# Minibinder variants against a DNA-packaging protein

Target, a DNA-packaging protein: MAVGDEYLASVRHSVRLSSTVHDGELTDLINAARADLVLGGVLEAKANDETDPLIKKAVTTYVKAEFGLDNEDADRLRASYKEQRNGLSLSDSYIAAEGG

Starting minibinder: QSVPEFVEEVRRLLREVEEPTIDEEEMIFFIFVMLDGIEEKGTASEELRSALRRTARALVAGDEAEARRLAEEAIRMVREAKAAQ

Structure prediction before any mutation:
């Protein structure tokens, strides 16, 4: 799935990188987060909506948790991401609607 | 108070929370998700609005334990409403 340059740069900043050397890994993690949101019930169009600030927050939290080998905050960030995903899944605005 | 005024009030309160912990960020995130849904639908029960407002005020006051209790109550309301659909 394509990741916009500005979106990628925002995620790069969140993990405190200024170089684009890791952009491939960041792109893979962004797409992993998007896929996990969809598995949790979030509409694919919503998970890929780079203008939605709450989606961006959830994706960023996922990437912060998974980026790097020795992240002391990883367990807390993973737990936080899961609660964010659960919150999104409670909102009709973010999940597939039945019928209609 | 109108729904748009309610939504803006709570958003403004949440922007006042300084240096939130990871746990507080989770609660803030949940409230923002609910506010987006309320704004889109144009309606929400008074009970849910009260719980969300009080959660936001507890977060601003730094009362994390009270905020958690109120956030859990709001989550329960939403889950019960969805189960009834």
């Amino acid at each position: 799935m394509a990741v916009g340059d500005e979106y990628l740069a925002s995620v790069r900043h969140s993990v405190r990188l200024s170089s684009t050397v890791h952009d491939g890994e960041l792109t893979d993690l962004i797409n992993a987060a998007r896929a996990d949101l969809v598995l949790g019930g979030v509409l694919e169009a919503k998970a890929n909506d780079e203008t939605d600030p709450l989606i961006k927050k959830a994706v960023t939290t996922y990437v912060k948790a998974e980026f790097g080998l020795d992240n002391e905050d990883a367990d807390r960030l993973r737990a936080s991401y899961k609660e964010q995903r659960n919150g999104l899944s409670l909102s009709d605005s973010y999940i597939a609607a039945e019928g209609g | 108070q109108s729904v748009p005024e309610f939504v803006e009030e709570v958003r403004r309160l949440l922007r006042e929370v300084e240096e939130p912990t990871i746990d507080e960020e989770e609660m803030i995130f949940f409230i923002f998700v609910m506010l987006d849904g309320i704004e889109e639908k144009g309606t929400a029960s008074e009970e849910l609005r009260s719980a969300l407002r009080r959660t936001a005020r507890a977060l601003v006051a730094g009362d994390e334990a009270e905020a958690r209790r109120l956030a859990e109550e709001a989550i329960r309301m939403v889950r019960e409403a969805k189960a009834a659909q």

All structures and binding effects described here were computed rather than measured.

## 1. Glu26→Lys

Glu26, on binder helix 2, rested against target Glu83. The lysine variant was predicted to perform far worse than the starting design, the running best at this point. No reliable binding pose emerged, suggesting that a charge opposite to that of Glu83 was not enough to suit this site.

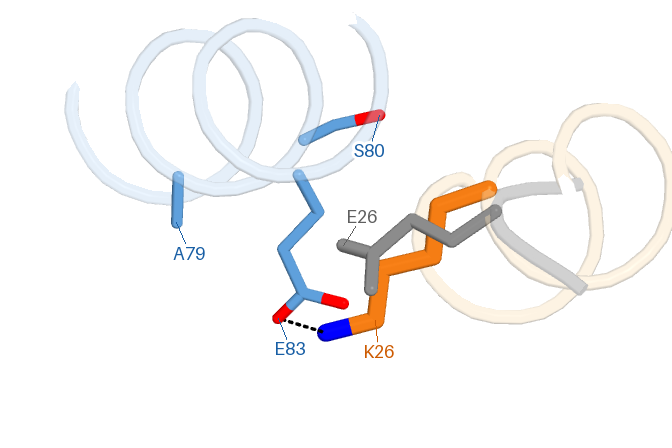
Glu26→Lys, with the old side chain gray, the new one orange, and target Ala79, Ser80 and Glu83 blue. In every panel, a dashed line is a polar contact in that particular model; some don't hold up in repeat predictions, and the text doesn't count them.

## 2. Phe29→Leu

Phe29, on binder helix 2, nestled among target Leu54, Lys57, Ala58, Gln84 and Leu88. Leucine appeared to leave predicted affinity much lower. The binder could not be placed with confidence, perhaps because leucine lacked the broad ring that had spanned this largely nonpolar patch.

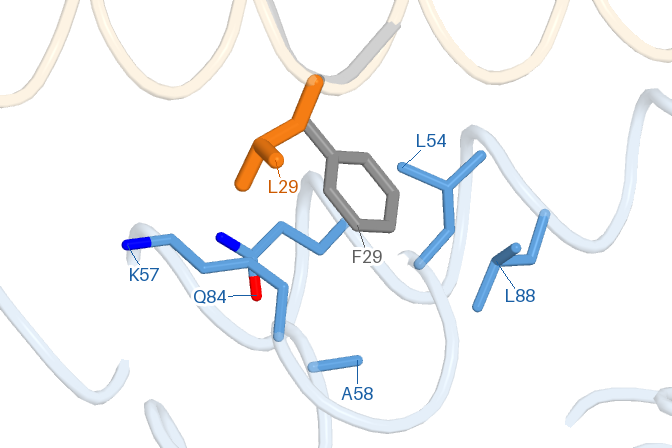
Phe29→Leu overlaid on the earlier pose, with target Leu54, Lys57 and Leu88.

## 3. Phe29→Tyr

This mutation added a hydroxyl to the binder ring lying against target Leu54 and Leu88. The computed outcome was an about equally stable complex, and the mutation was not kept. Tyr29 retained the packing except at target Ala58 and hydrogen-bonded to the Leu54 backbone, while binder Glu26 gained a hydrogen bond to target Ser80. The shared aromatic ring probably mattered most.

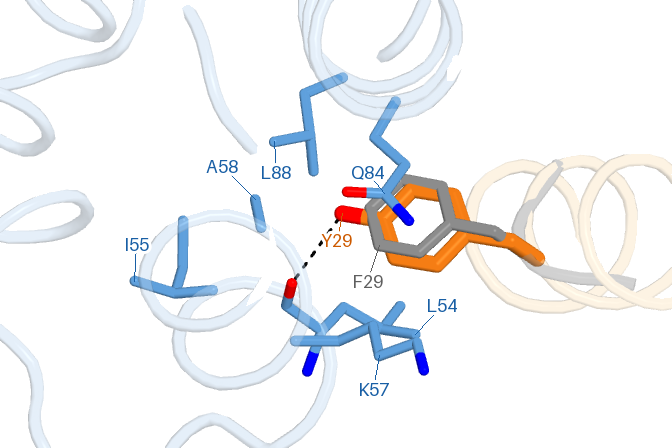
Phe29→Tyr among target Leu54, Lys57, Gln84 and Leu88.

## 4. Ser50→Asp

Ser50, on binder helix 3, had no lasting contact with the target. The variant and the running best were predicted to bind about equally, so serine stayed. Aspartate found no steady partner either, which likely explained the indifference.

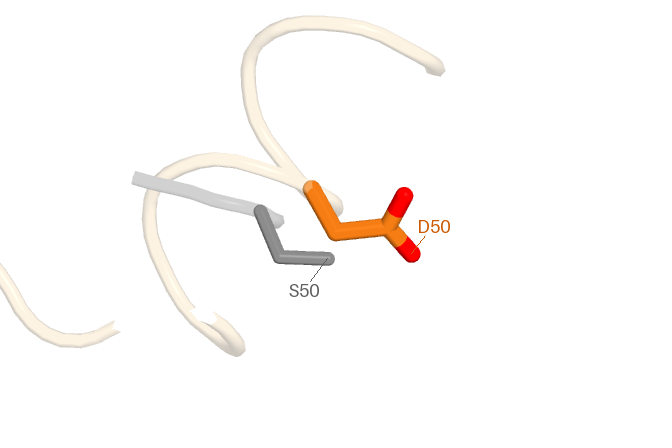
Ser50→Asp, with no target residue near enough to show.

## 5. Arg79→Glu

Arg79, on binder helix 4, only grazed target Leu90. Against the target, the glutamate variant was predicted to perform worse than the running best. Glu79 grazed the same leucine, so the contacts did not explain the cost of reversing this charge.

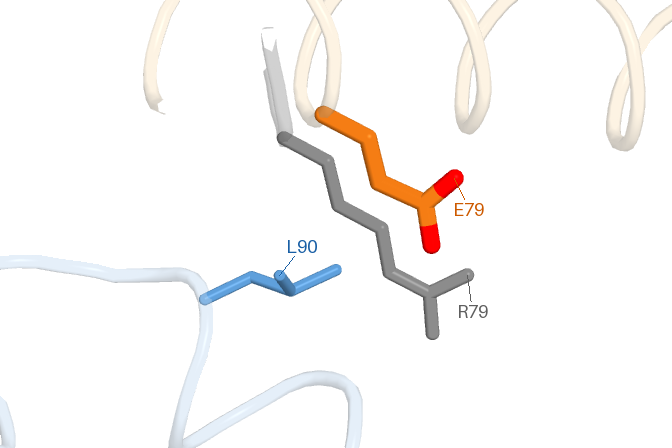
Arg79→Glu beside target Leu90.

## 6. Phe32→Tyr

Phe32, on binder helix 2, leaned on target Leu54. Tyrosine seemed to leave modelled affinity about where it was and was not adopted. Its ring met the same leucine, and the hydroxyl apparently added little.

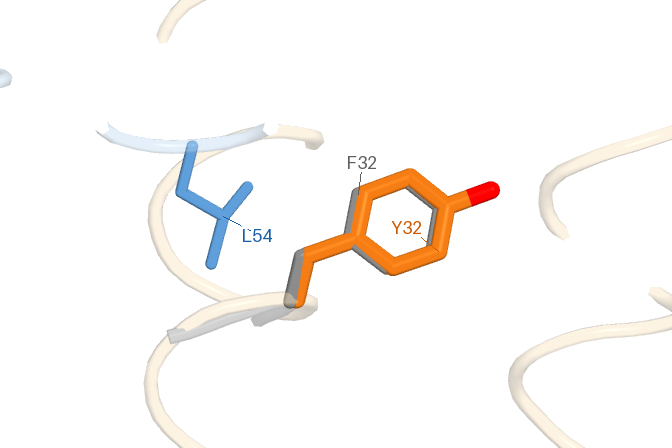
Phe32→Tyr beside target Leu54.

## 7. Val33→Gln

Val33, on binder helix 2, touched target Leu54 and Leu88. The predicted outcome of glutamine was a strongly destabilized complex. No dependable pose was found, plausibly because a longer, polar side chain was a poor match for the leucines.

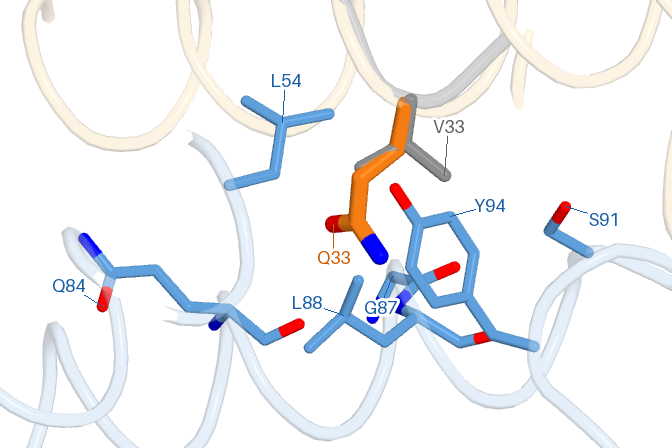
Val33→Gln overlaid on the earlier pose, with target Leu54, Gly87 and Leu88.

## 8. Phe29→Asn

A small amide replaced the binder ring that reached from target Leu54 to Leu88. Compared with the running best, the variant was expected to bind far more weakly. Its placement was uncertain. Asparagine likely covered less surface and was costly to remove from water.

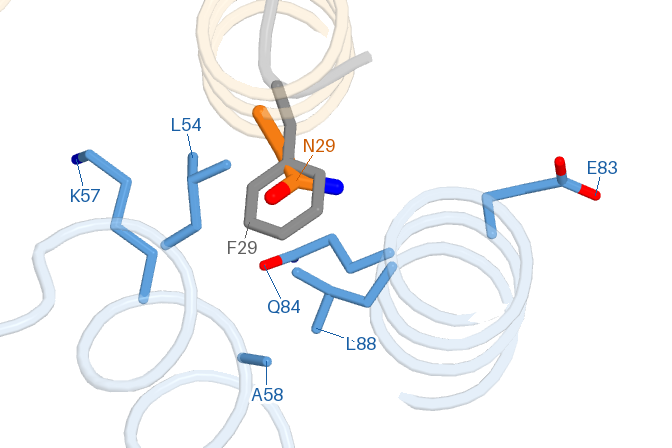
Phe29→Asn near target Leu54, Lys57, Gln84 and Leu88.

## 9. Phe29→Gly

This mutation removed the binder side chain seated in the target's Leu54 and Leu88 patch. The variant performed far worse than the running best in the prediction. It had no well-defined pose, and glycine may have loosened the helix as well as giving up the packing.

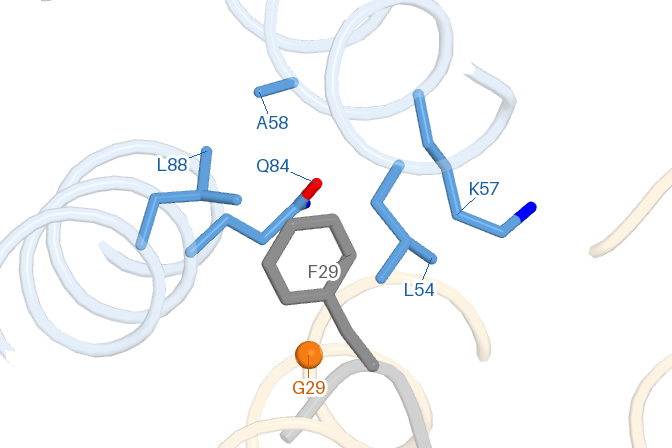
Phe29→Gly facing target Leu54, Ala58 and Leu88.

## 10. Phe29→Ile

Binder Phe29, in contact with the same target leucines, became a branched aliphatic residue. Predicted affinity came out much lower. No convincing bound arrangement remained. As with leucine, hydrophobicity alone seemed unable to replace a flat ring.

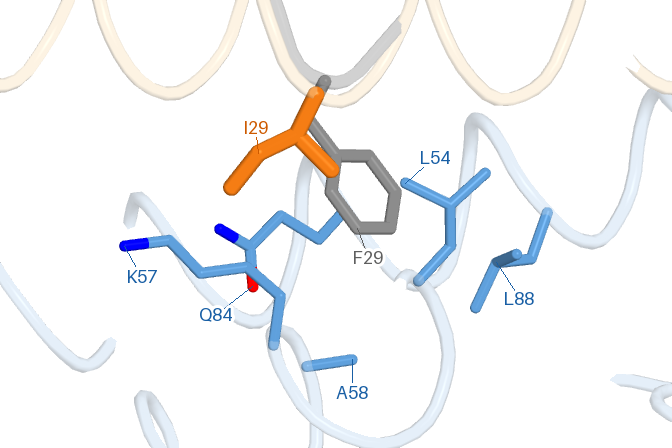
Phe29→Ile overlaid on the earlier pose, with target Leu54, Gln84 and Leu88.

## 11. Glu25→Tyr

Glu25, on binder helix 2, formed a salt bridge with target Lys57. Tyrosine was computed to destabilize the complex severely. The pose became unreliable, probably because a bulky neutral ring could not replace the charge pairing.

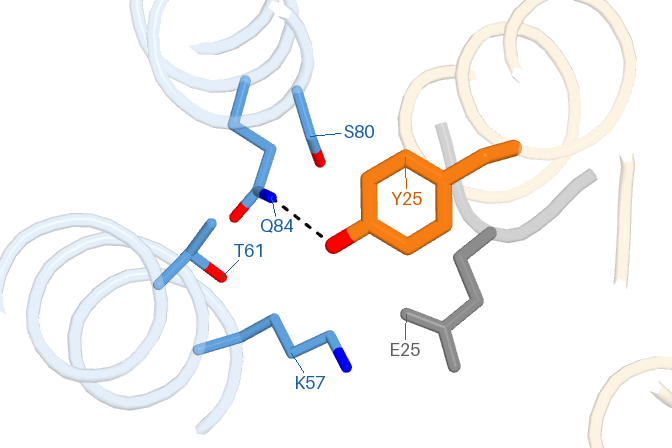
Glu25→Tyr near target Lys57, Thr61, Ser80 and Gln84.

## 12. Asp36→Arg

Asp36, on binder helix 2, scarcely reached target Leu54 and Tyr94. The arginine variant was predicted to bind far more tightly and became the running best. Arg36 formed a salt bridge with target Asp52 and a hydrogen bond with Tyr94, although binder Val33 lost contact with Leu54. Length and positive charge likely let it engage target loop residues that aspartate could not.

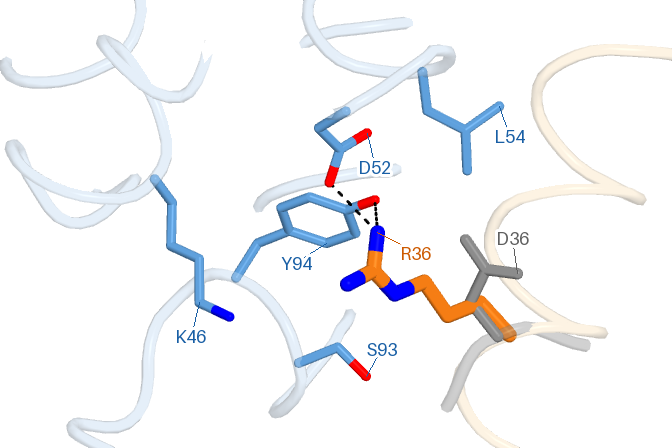
Asp36→Arg with target Asp52, Leu54 and Tyr94.

## 13. Glu40→Leu

In the Arg36 design, Glu40 on binder helix 2 hydrogen-bonded to target Ser93. The leucine variant was predicted to perform far worse than the running best. Leu40 made no steady contact, the binder shifted, and its Lys41 and Lys82 lost their salt bridges to target Asp92. Glutamate may have helped hold the binder against this loop.

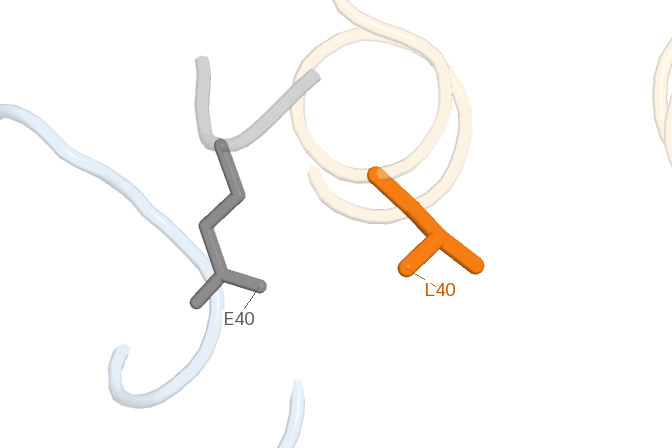
Glu40→Leu, with the old binder overlaid on the new pose and no target residue near enough to show.

## 14. Asp23→Thr

Asp23, on binder helix 2, lightly brushed target Arg76. Threonine appeared to leave computed affinity far lower. No trustworthy pose resulted. Losing a negative charge near the arginine may have mattered, though so faint a contact hardly explained the size of the drop.

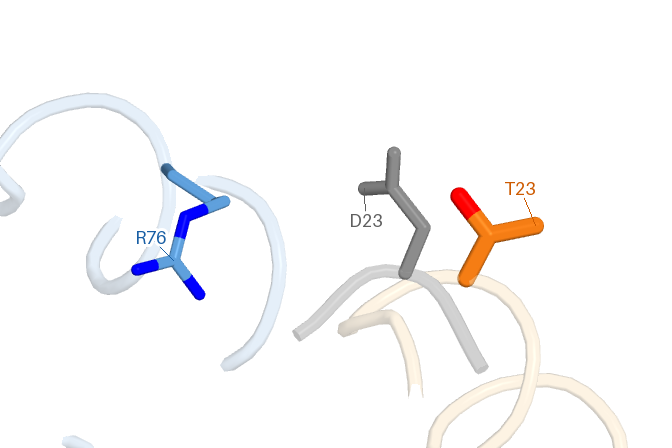
Asp23→Thr near target Arg76.

## 15. Phe29→Gln

A flexible amide replaced the binder ring bordered by target Leu54, Gln84 and Leu88. The modelled outcome was a much less stable complex. The binder's position was again unresolved, consistent with a need for an aromatic side chain here.

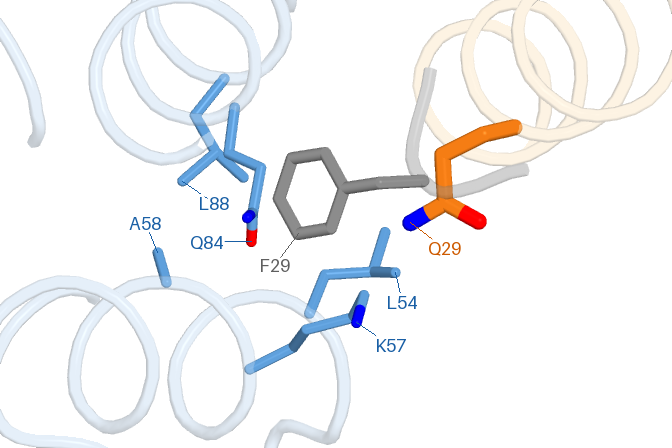
Phe29→Gln among target Leu54, Lys57, Gln84 and Leu88.

## 16. Glu26→Thr

Binder Glu26 lay against target Glu83, bringing negative charges together. The threonine variant was expected to bind much more tightly, and Thr26 joined Arg36 in the running best.

Thr26 still touched Glu83 and hydrogen-bonded to target Ser80. Binder Phe30 gained packing against target Glu83 and Gly87, while target Leu90 gained contact with binder Val33 and lost it with binder Arg79 and Lys82. Relief of repulsion probably helped, but since lysine had fared poorly, a compact, neutral side chain seemed important too.

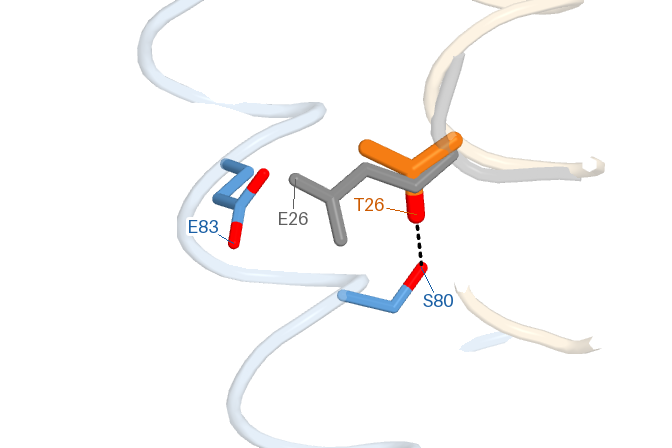
Glu26→Thr beside target Ser80 and Glu83.

## 17. Glu40→Ala

Binder Glu40 now hydrogen-bonded to target Ser91 and Ser93, including the latter's backbone. The alanine variant was predicted to fare far worse than the running best. Ala40 only skimmed Ser93. Binder Val33 and Met34 lost contact with target Leu90, and Val33 also with Ser91, although binder Lys82 regained Leu90. As with leucine, the missing hydrogen bonds were the likely cause.

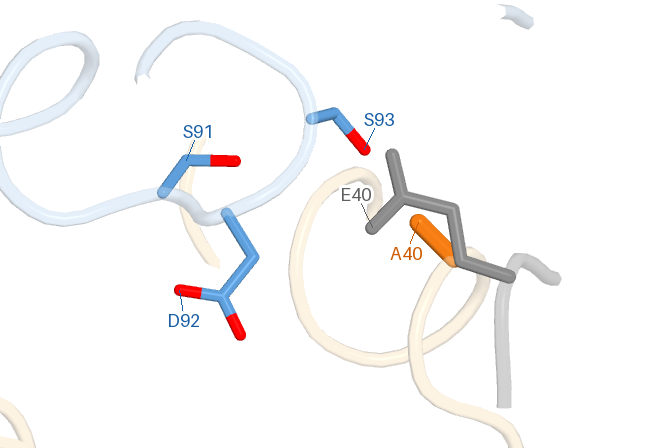
Glu40→Ala near target Ser91, Asp92 and Ser93.

## 18. Lys82→Arg

Lys82, on binder helix 4, formed a salt bridge with target Asp92. Arginine seemed to leave predicted affinity lower. It kept the bridge and hydrogen-bonded to the backbone of target Leu90, but binder Val78 lost its packing against that leucine. The bulkier group may have disturbed the local fit.

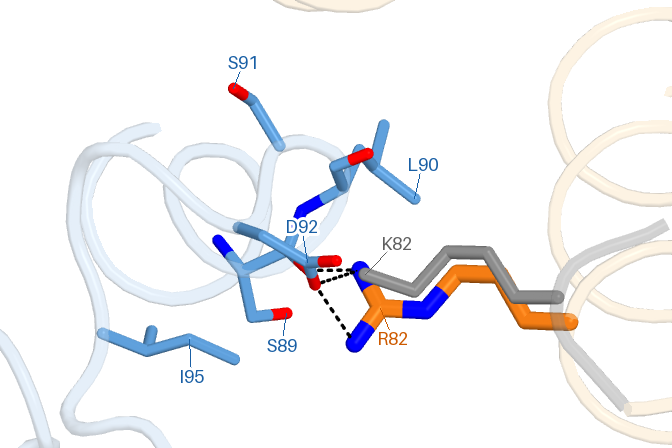
Lys82→Arg near target Leu90, Ser91 and Asp92.

## 19. Asp23→Glu

In the running best, binder Asp23 had no persistent target contact. Glutamate was computed to stabilize the complex and was kept. Glu23 formed a salt bridge with target Arg76, probably because its extra methylene brought the charge within reach. Binder Thr26 gained packing against target Ser80, and binder Arg79 and Lys82 replaced Val33 against target Leu90. Binder Phe30 lost contact with target Glu83 and Gly87.

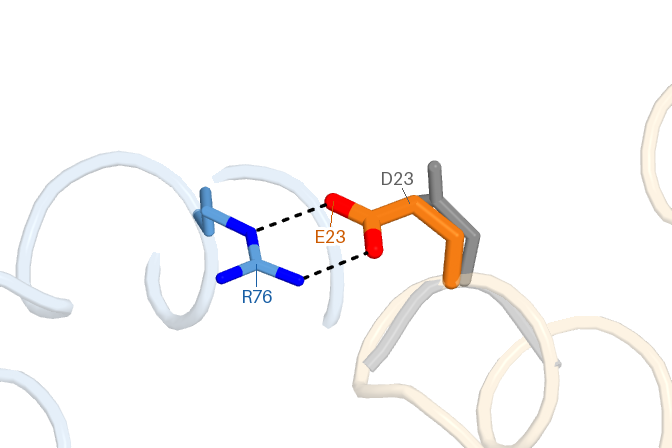
Asp23→Glu beside target Arg76.

## Overall best design

The top-ranked variant carried Asp23→Glu, Glu26→Thr and Asp36→Arg. It was predicted to bind far better than the starting design, with a confidently modelled interface.

Final sequence: QSVPEFVEEVRRLLREVEEPTIEEETMIFFIFVMLRGIEEKGTASEELRSALRRTARALVAGDEAEARRLAEEAIRMVREAKAAQ

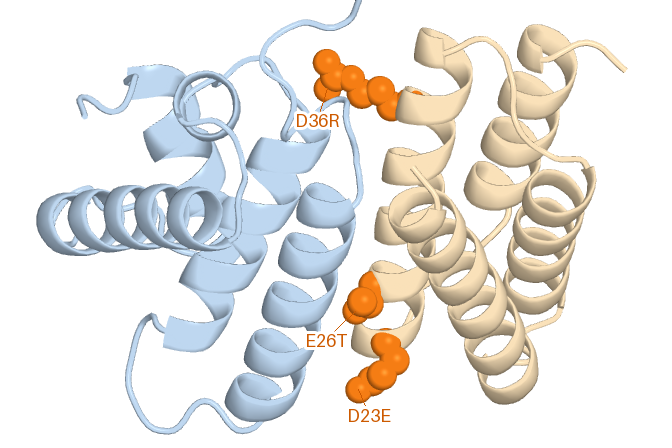
The final complex, with the target pale blue, the binder pale orange and the mutated side chains as orange spheres.

## What this target wants from a binder

The predictions favored a nonpolar center on binder helix 2, with Phe29, Phe32 and Val33 covering target Leu54 and Leu88. Position 29 needed an aromatic ring, with tyrosine the only tolerated replacement among those tried. Position 32 also accepted tyrosine, while position 33 preferred valine to polar glutamine.

Around that center, they favored side chains with the charge and reach to meet a partner: binder Glu23 with target Arg76, binder Glu25 with target Lys57, and binder Arg36 with target Asp52 and Tyr94. Small, neutral Thr26 suited target Ser80 and Glu83, and binder Glu40 supplied hydrogen bonding to target Ser93. On binder helix 4, Val78, Arg79 and Lys82 covered target Leu90, while Lys82 and the untested Arg68 paired with target Asp92 and Glu83, respectively.

The predictions disfavored removing the binder's acids at positions 23, 25 and 40, placing long charged residues at 26, reversing the charge at 79, and enlarging Lys82 to arginine.